Engineer: The target is alpha-ribazole phosphatase from Eubacteriales, possibly just one domain of it, and the binder is a nanobody. Both are numbered sequentially along the chains shown.

Target sequence: MMIYLVRHGEIDTGKSKRYIGQVDLPLTSTGIEQTMKLRDRLAGVKLAGIYCSDLNRSFITAKIIALAHQISPVASVDLREISLGEWEGRSFEEIRRNFPVEFARRGANLAGYVPTGGESFADFSDRIMAAFNRLVAGTDGDLLFVGHAGVNRAIISHLLGMPLNNIFQICQDYACLNILCRDLCRDKERYRLKLLNSTEHLEF

Starting nanobody sequence: QVQLQESGGGLVQAGGSLRLSCAVSGIIVSISSLYWYRQAPGKQRELVAIILQSGRTLYADSAKGRFTISRDNTKNTVYLQMDNLKPEDTAVYYCNALYSHREYWGQGTQVTVSS

Co-folded model of the target and the binder:
């Protein structure tokens, strides 16, 4: 079983880096072009299912890819990006300057720190893996997940046994492609990473 | 309340044309992405055309060059112009949208293309 993980196309986060989380930002014109190139790269793949989140950037990316497949994407709230609660929409610099203790606490305990109204990375990873495992078990054949950077990082890090504090060592560029191979060996699932953060389809 | 209402289906001979309409209420068409799907008997529902909120249009390979998705923002209506129809275009055609994290579908309109 092959599992294709992609990140949605580019969104506009403004002049400075921001905590986005579940803020429902649309794709840019560049993000649409990136998604069309993803569609073309995946057009020859035979898919049994396409899954995405219900955030517009994921949903539109999934729809554009689905133009090359005879499958309707299925949106799931359980595949949403990490909730960053009250940090959502604020710049990294704004949080560092105005909430330096909270910023440092999260840096020291990425897995366990919970922004007010949000999720820790540990709780987020549990949510994503529960959804991923349910959707994989419920489908026979190769799958596409149109995820978010955090979602793809959580899946890849968990399946490879990476410490959660190392999750940001996994690069996830806009419209990148990752490929996992799932095998059943002696009643045990085994995943292999076949491709990580490929943007070859975005040349130029 | 969001509603999508398709119309304009019917029986047409191969090589003919039809224009489908999707009347939309509860969603502002000019700032939304809208979709046309079709479902042939015994087959899965397939996406045939997209109109993005920017007005940019995208098509499945089976529809390219023959189908045109468009919108009228003053009537809040989306269209699918289907030209050079083939018997394999016979299906129920559905209008679709995502609004406030929910997916909405019309009831569908039947298109039948005779040889």
């Amino acid at each position: 079983m092959m599992i294709y993980l992609v990140r949605h196309g580019e969104i506009d986060t403004g002049k400075s880096k921001r905590y986005i989380g579940q803020v429902d930002l649309p794709l840019t014109s560049t993000g649409i072009e990136q998604t069309m190139k993803l569609r073309d790269r995946l057009a020859g793949v035979k898919l049994a299912g396409i899954y995405c989140s219900d955030l517009n950037r994921s949903f539109i990316t999934a729809k554009i890819i689905a133009l090359a497949h005879q499958i309707s994407p299925v949106a799931s709230v359980d595949l949403r990006e990490i909730s960053l609660g009250e940090w959502e929409g604020r710049s990294f610099e704004e949080i560092r300057r105005n909430f330096p203790v909270e910023f440092a606490r999260r840096g020291a305990n990425l897995a366990g720190y919970v922004p007010t109204g949000g999720e820790s990375f540990a709780d987020f990873s549990d949510r994503i893996m529960a959804a991923f495992n349910r959707l994989v078990a419920g489908t026979d054949g190769d799958l596409l997940f149109v995820g978010h950077a955090g979602v793809n990082r959580a899946i890849i890090s968990h399946l490879l046994g990476m410490p959660l504090n190392n999750i940001f060592q996994i690069c996830q560029d806009y419209a990148c492609l990752n490929i996992l191979c799932r095998d059943l060996c002696r009643d045990k699932e085994r995943y292999r990473l076949k491709l990580l953060n490929s943007t070859e389809h975005l040349e130029f | 309340q969001v509603q999508l209402q398709e119309s304009g289906g019917g029986l047409v001979q191969a090589g003919g044309s039809l224009r489908l309409s999707c009347a939309v209420s509860g969603i502002i068409v000019s700032i939304s992405s809208l979709y046309w799907y079709r479902q042939a008997p015994g087959k899965q529902r397939e996406l045939v055309a997209i109109i993005l909120q920017s007005g940019r249009t995208l098509y499945a390979d089976s529809a390219k060059g023959r189908f045109t998705i468009s919108r009228d923002n003053t009537k809040n209506t989306v269209y699918l112009q289907m030209d050079n129809l083939k018997p394999e275009d016979t299906a129920v055609y559905y209008c679709n949208a995502l609004y406030s994290h929910r997916e909405y579908w019309g009831q569908g309109t039947q298109v039948t293309v005779s040889s």

Engineer: Where does the nanobody sit on the target, and what holds it there?

Analyst: Mostly on helices. Target residues Ile32, Met36, Phe59, Ile60, Ile64 and Leu67 offer greasy surface, with Glu33 and Lys63 adding charge. Loops at the edge bring Asp24, Asp54, Gln70, Ser72 and Arg80. From the binder, CDR2 residues Ile50, Leu52 and Leu58 cover the greasy helices, while Arg56 pairs with Glu33. In CDR3, Leu98 rests on Phe59, Asn96 and Glu103 engage Lys63, and His101 sits by the two aspartates. Tyr35 and the framework residues Tyr37, Glu46 and Leu47 complete the contact. The structures are predicted, and the binding verdicts are computed from scores of those predicted interfaces, not measured. Whether any of these designs really binds is unknown.

Engineer: The first step is H101D, in CDR3. The binder's His101 lies against the target's Asp24 and Asp54 and hydrogen-bonds to the backbone of Asp54. Would you keep the variant or drop it?

Analyst: Drop it; predicted binding suffers badly, and the working design stays as it started. Asp101 now places a negative charge close to the target's Asp54, and repulsion between like charges is the probable reason. Arg56 also loses its contact with Met36.

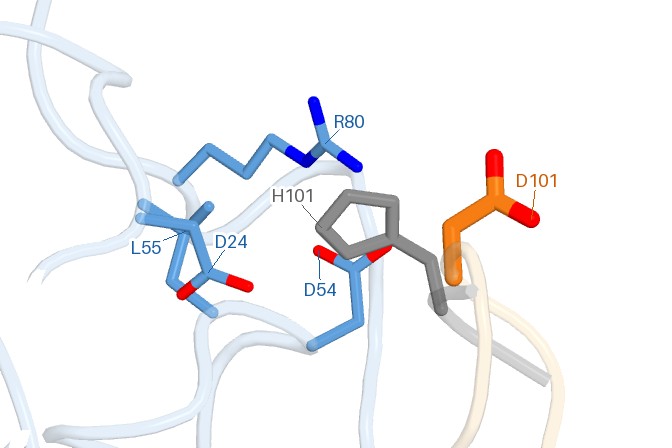
Close-up of H101D, with the old side chain in gray, the new one in orange, and target residues Asp24, Asp54, Leu55 and Arg80 in blue. Only one of the repeated predictions is pictured each time, with dashes for its possible hydrogen bonds; the description keeps to bonds found in a majority of the models.

Engineer: The next step joins two CDR2 edits, I50F/R56E. Ile50 packs against the target's Lys63, Ile64 and Leu67; Arg56 touches Ile32 and Met36 and forms a salt bridge with Glu33. Does the pair improve binding, or is it a liability?

Analyst: It's a liability, with much weaker binding predicted, so neither edit is carried forward. The model doesn't settle on a reliable placement for the variant, which leaves no new contacts to read. Glu56 would face Glu33 with a matching negative charge, and that may contribute, but the two edits come together and this step can't divide the blame.

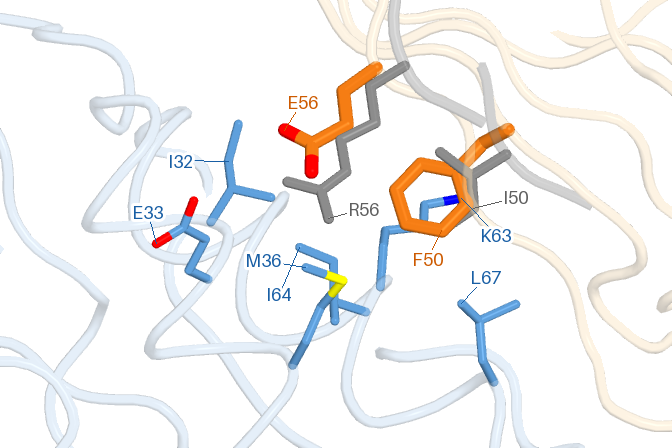
Close-up of I50F/R56E, with target residues Ile32, Glu33, Met36, Lys63, Ile64 and Leu67.

Engineer: Now N96Y in CDR3. Asn96 hydrogen-bonds to the target's Lys63. Which better describes the variant: a stronger binder than the working design, or a weaker one?

Analyst: A weaker one, by a large predicted margin, so Asn96 stays. Again the model gives no dependable placement. Tyrosine is far bulkier than asparagine, so it may simply not fit here, though without a trustworthy pose that remains a guess.

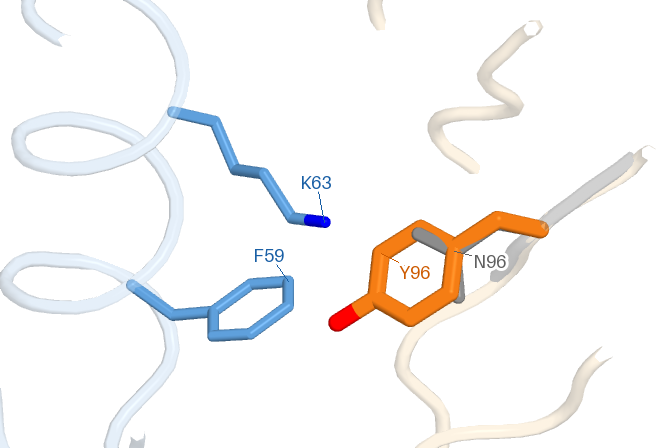
Close-up of N96Y, with the variant laid onto the earlier design's pose, beside target residues Phe59 and Lys63.

Engineer: Next is Q53P, in CDR2. Gln53 has no steady contact with the target. What would you expect if this edit were applied?

Analyst: Expect stronger binding, according to the prediction. Pro53 joins the working design. It doesn't touch the target steadily either; the one gain is elsewhere, where His101 now packs on the target's Arg80. Proline is more rigid than glutamine and might steady the loop, but the contacts don't show that.

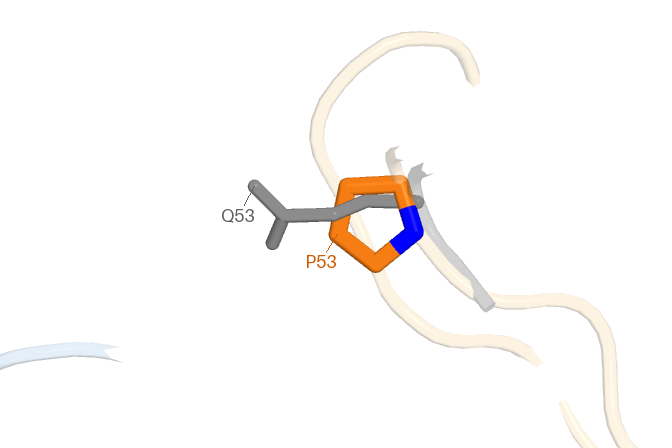
Close-up of Q53P, where no target residue is close enough to be drawn.

Engineer: On that design, L98F in CDR3. Leu98 packs on the target's Phe59. Any binding benefit?

Analyst: Yes, a predicted benefit, and Phe98 is carried forward. It keeps Phe59 and adds contact with Asp54. Two contacts disappear elsewhere: Tyr37's hydrogen bond to Ser72 and His101's packing on Arg80. A plausible reason for the net gain is that a larger, aromatic side chain covers Phe59 better.

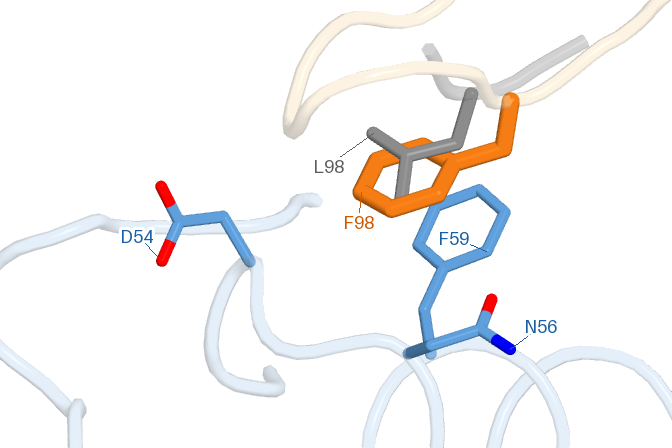
Close-up of L98F, with target residues Asp54, Asn56 and Phe59.

Engineer: Back to position 50, this time alone: I50V. Ile50 still packs on Lys63, Ile64 and Leu67 of the target. Keep the variant or drop it?

Analyst: Drop it; the predicted loss is large. Val50 reaches only Leu67, giving up Lys63 and Ile64. Valine is greasy too, but smaller, so it probably leaves part of this surface uncovered.

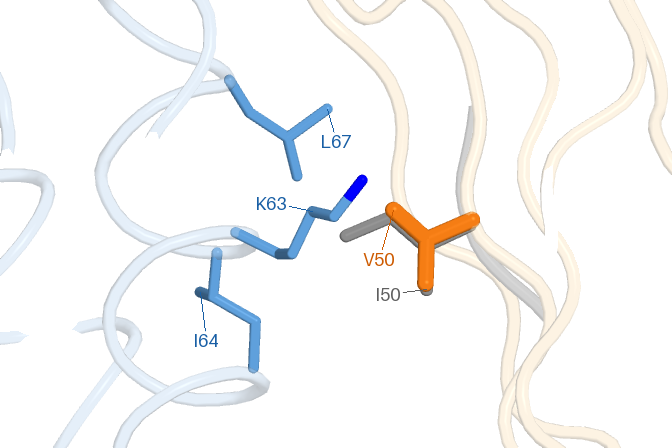
Close-up of I50V, with target residues Lys63, Ile64 and Leu67.

Engineer: Then L58I, also in CDR2. Leu58 packs on the target's Met36 and Ile64. Improvement or liability?

Analyst: Neither; it's predicted to be neutral, and the working design keeps Leu58. Ile58 holds both contacts and adds Leu67. The two side chains are equally greasy and the same size, which fits the lack of change.

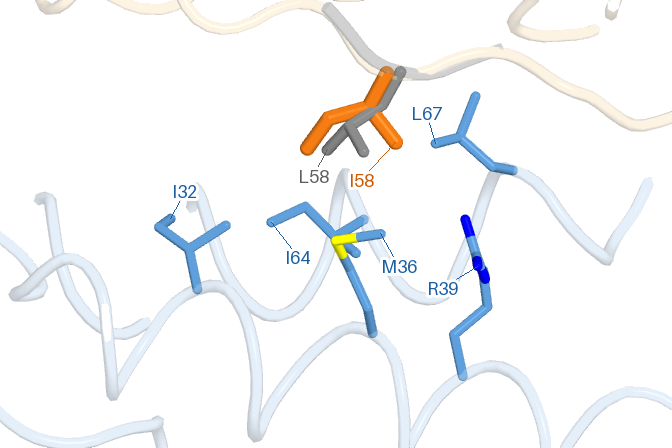
Close-up of L58I, with target residues Ile32, Met36, Arg39, Ile64 and Leu67.

Engineer: Position 56 again, by itself: R56I. Arg56 touches Ile32 and Met36 and pairs with Glu33. Is the variant a stronger binder than the working design, or a weaker one?

Analyst: Neither; the prediction has it binding equivalently, and Arg56 stays. Ile56 only grazes Ile32, and the salt bridge is gone. Since losing it costs nothing in the prediction, that charge pair probably adds little overall.

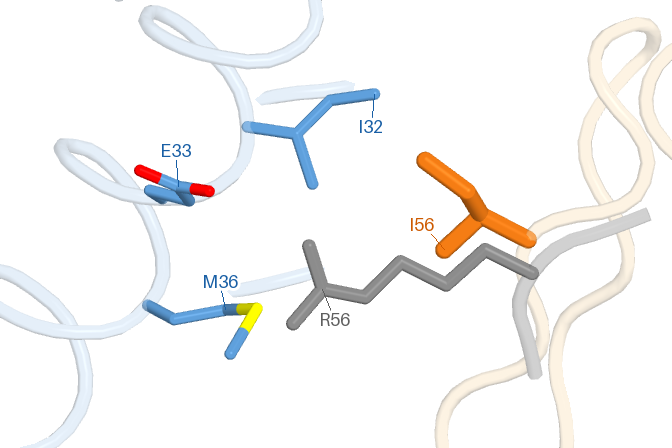
Close-up of R56I, with target residues Ile32, Glu33 and Met36.

Engineer: Next, V29T in CDR1. Val29 has no steady contact with the target. What would you expect?

Analyst: Expect roughly unchanged binding, on the computed result; the edit isn't carried forward. Thr29 makes no steady contact either. Glu46 picks up packing on the target's Gln70, without a visible payoff. An edit away from the interface has little to change directly.

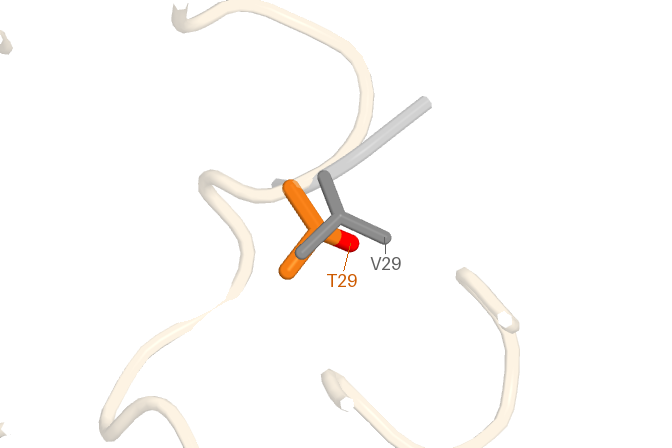
Close-up of V29T, where no target residue is close enough to be drawn.

Engineer: R56V, then. The arginine it replaces has the same contacts as before: Ile32, Met36 and the salt bridge with Glu33. Any benefit?

Analyst: No benefit, no harm, by the prediction, and the working design is unchanged. Val56 has no steady target contact at all. Elsewhere, Glu46 packs on Gln70 and Leu52 on Ile60, which may offset what is lost.

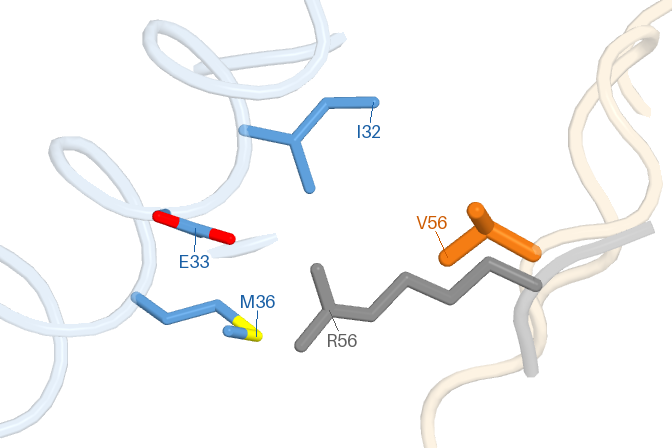
Close-up of R56V, with target residues Ile32, Glu33 and Met36.

Engineer: And R56M, a longer greasy side chain in place of that same arginine and its contacts. Keep it or drop it?

Analyst: Either way; predicted binding doesn't shift, so Arg56 remains. Met56 brushes Ile32 and Met36 only lightly, and the salt bridge to Glu33 is lost. As with isoleucine and valine, the position seems tolerant of an uncharged side chain.

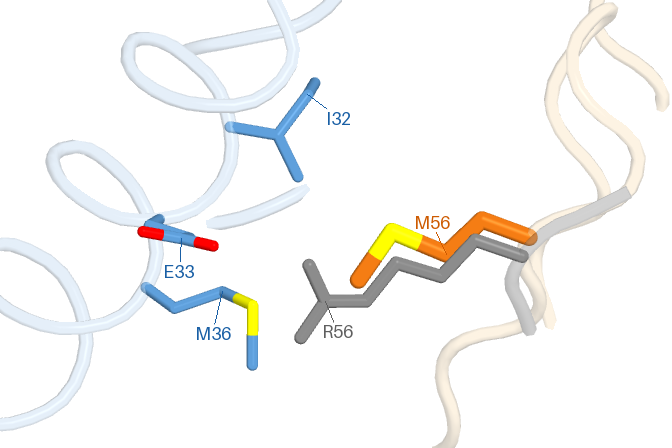
Close-up of R56M, with target residues Ile32, Glu33 and Met36.

Engineer: Now S33M in CDR1. Ser33 makes only slight contact with the target's Ile60. Does the edit improve binding, or is it a liability?

Analyst: It's a liability, and a large one in the prediction; Ser33 stays. Met33 does pack on Ile60, and the backbone of Arg45 gains a hydrogen bond to Ser72. But Tyr35 loses its packing on Phe59. The bulkier side chain may push neighbors out of place, so an added contact isn't a gain in itself.

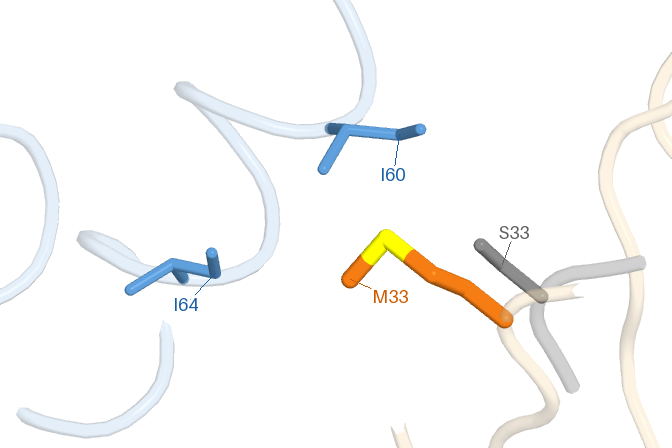
Close-up of S33M, with target residues Ile60 and Ile64.

Engineer: L52E, in CDR2. Leu52 packs on the target's Ile32. Stronger binder than the working design, or weaker?

Analyst: Weaker, by a wide predicted margin, so Leu52 stays. Glu52 lightly touches a different stretch, Leu27, Thr28 and Ser29, and Tyr35 again loses Phe59. A charged side chain is a poor match for greasy Ile32, which is the likely problem.

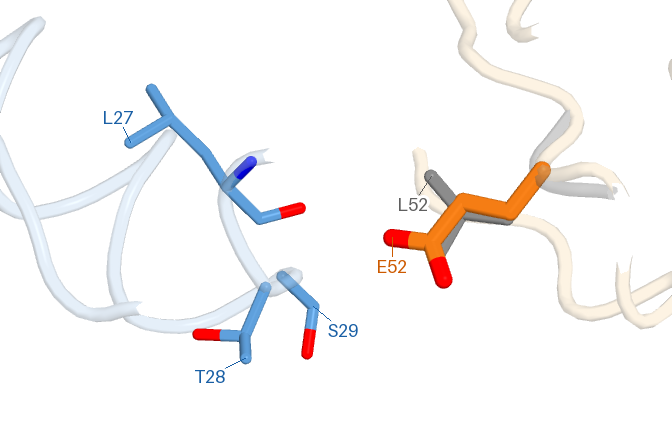
Close-up of L52E, with the old binder laid onto the new pose, beside target residues Leu27, Thr28 and Ser29.

Engineer: Next, two CDR1 edits together: S32A/L34N. Neither Ser32 nor Leu34 has a steady target contact. What would you expect?

Analyst: Expect stronger binding, on the prediction; both edits enter the working design. Ala32 and Asn34 make no steady contact themselves, though Leu52 now also packs on Ile60. The contacts don't explain how the edits bring this about, or which one matters.

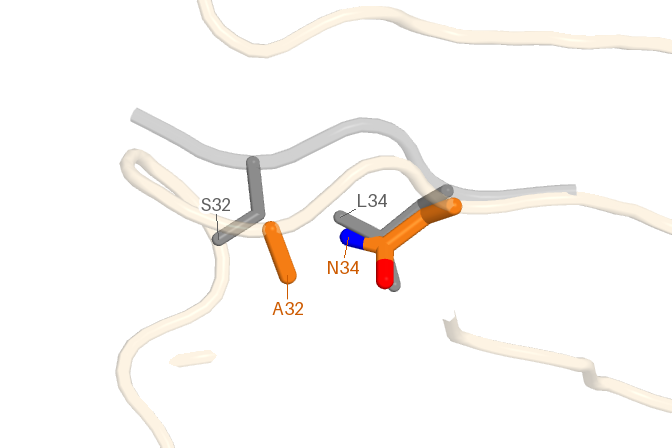
Close-up of S32A/L34N, where no target residue is close enough to be drawn.

Engineer: L58G, on that design. Leu58 packs on Met36 and Ile64 of the target. Any binding benefit?

Analyst: None. It's a liability, with much weaker binding predicted, and Leu58 stays. Gly58 barely meets Leu67 and loses both earlier contacts. Glycine has no side chain to cover the greasy helices, which probably accounts for the drop.

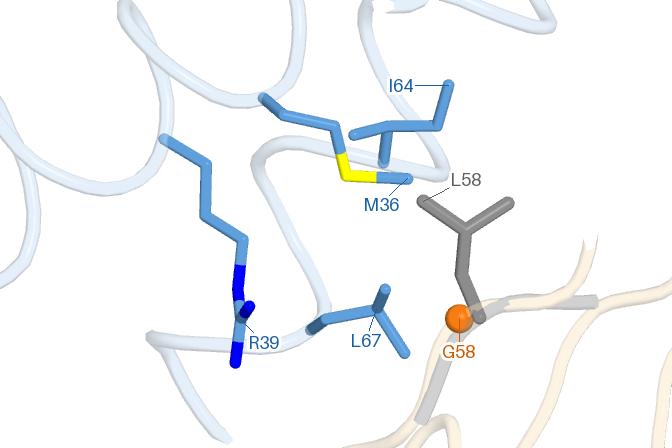
Close-up of L58G, with target residues Met36, Arg39, Ile64 and Leu67.

Engineer: Which design finishes as the best?

Analyst: The one carrying Q53P, L98F and S32A/L34N. It is predicted to bind far better than the start, with a confidently modelled interface.

Final nanobody sequence: QVQLQESGGGLVQAGGSLRLSCAVSGIIVSIASNYWYRQAPGKQRELVAIILPSGRTLYADSAKGRFTISRDNTKNTVYLQMDNLKPEDTAVYYCNAFYSHREYWGQGTQVTVSS

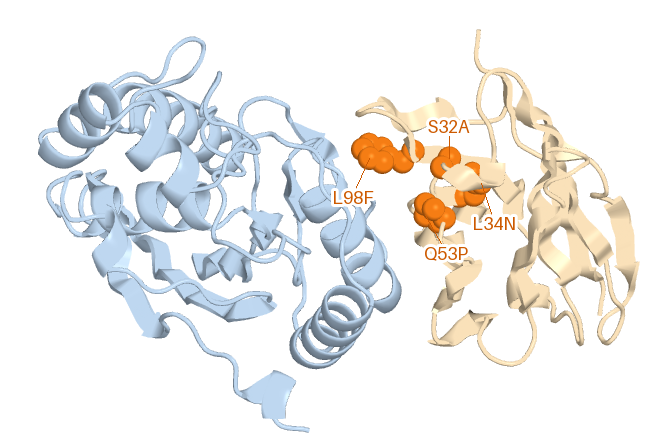
The whole final complex, with the target in pale blue, the binder in pale orange, and the side chains that differ from the start as orange spheres.

Engineer: So what does this target want from a binder?

Analyst: The predictions favor greasy side chains of the right size over the helices. At 50, isoleucine covers Lys63, Ile64 and Leu67, and even valine falls short. At 58, leucine and isoleucine serve equally, but glycine fails. At 52, leucine suits Ile32 and glutamate doesn't. At 98, an aromatic ring on Phe59 is favored over leucine.

Near Asp24 and Asp54, avoid negative charge: histidine is favored at 101, aspartate is not. Keep asparagine at 96, by Lys63, rather than tyrosine, and a small residue at 33 rather than methionine.

Position 56 is forgiving: arginine, isoleucine, valine and methionine come out alike. Glutamate there looks risky opposite Glu33, but it was only tried together with I50F. Tyr35, Leu47 and Glu103 also touch the target, yet no edit tests them. Finally, residues that don't touch the target can still matter: Q53P and the S32A/L34N pair are both favored, for reasons the contacts leave open.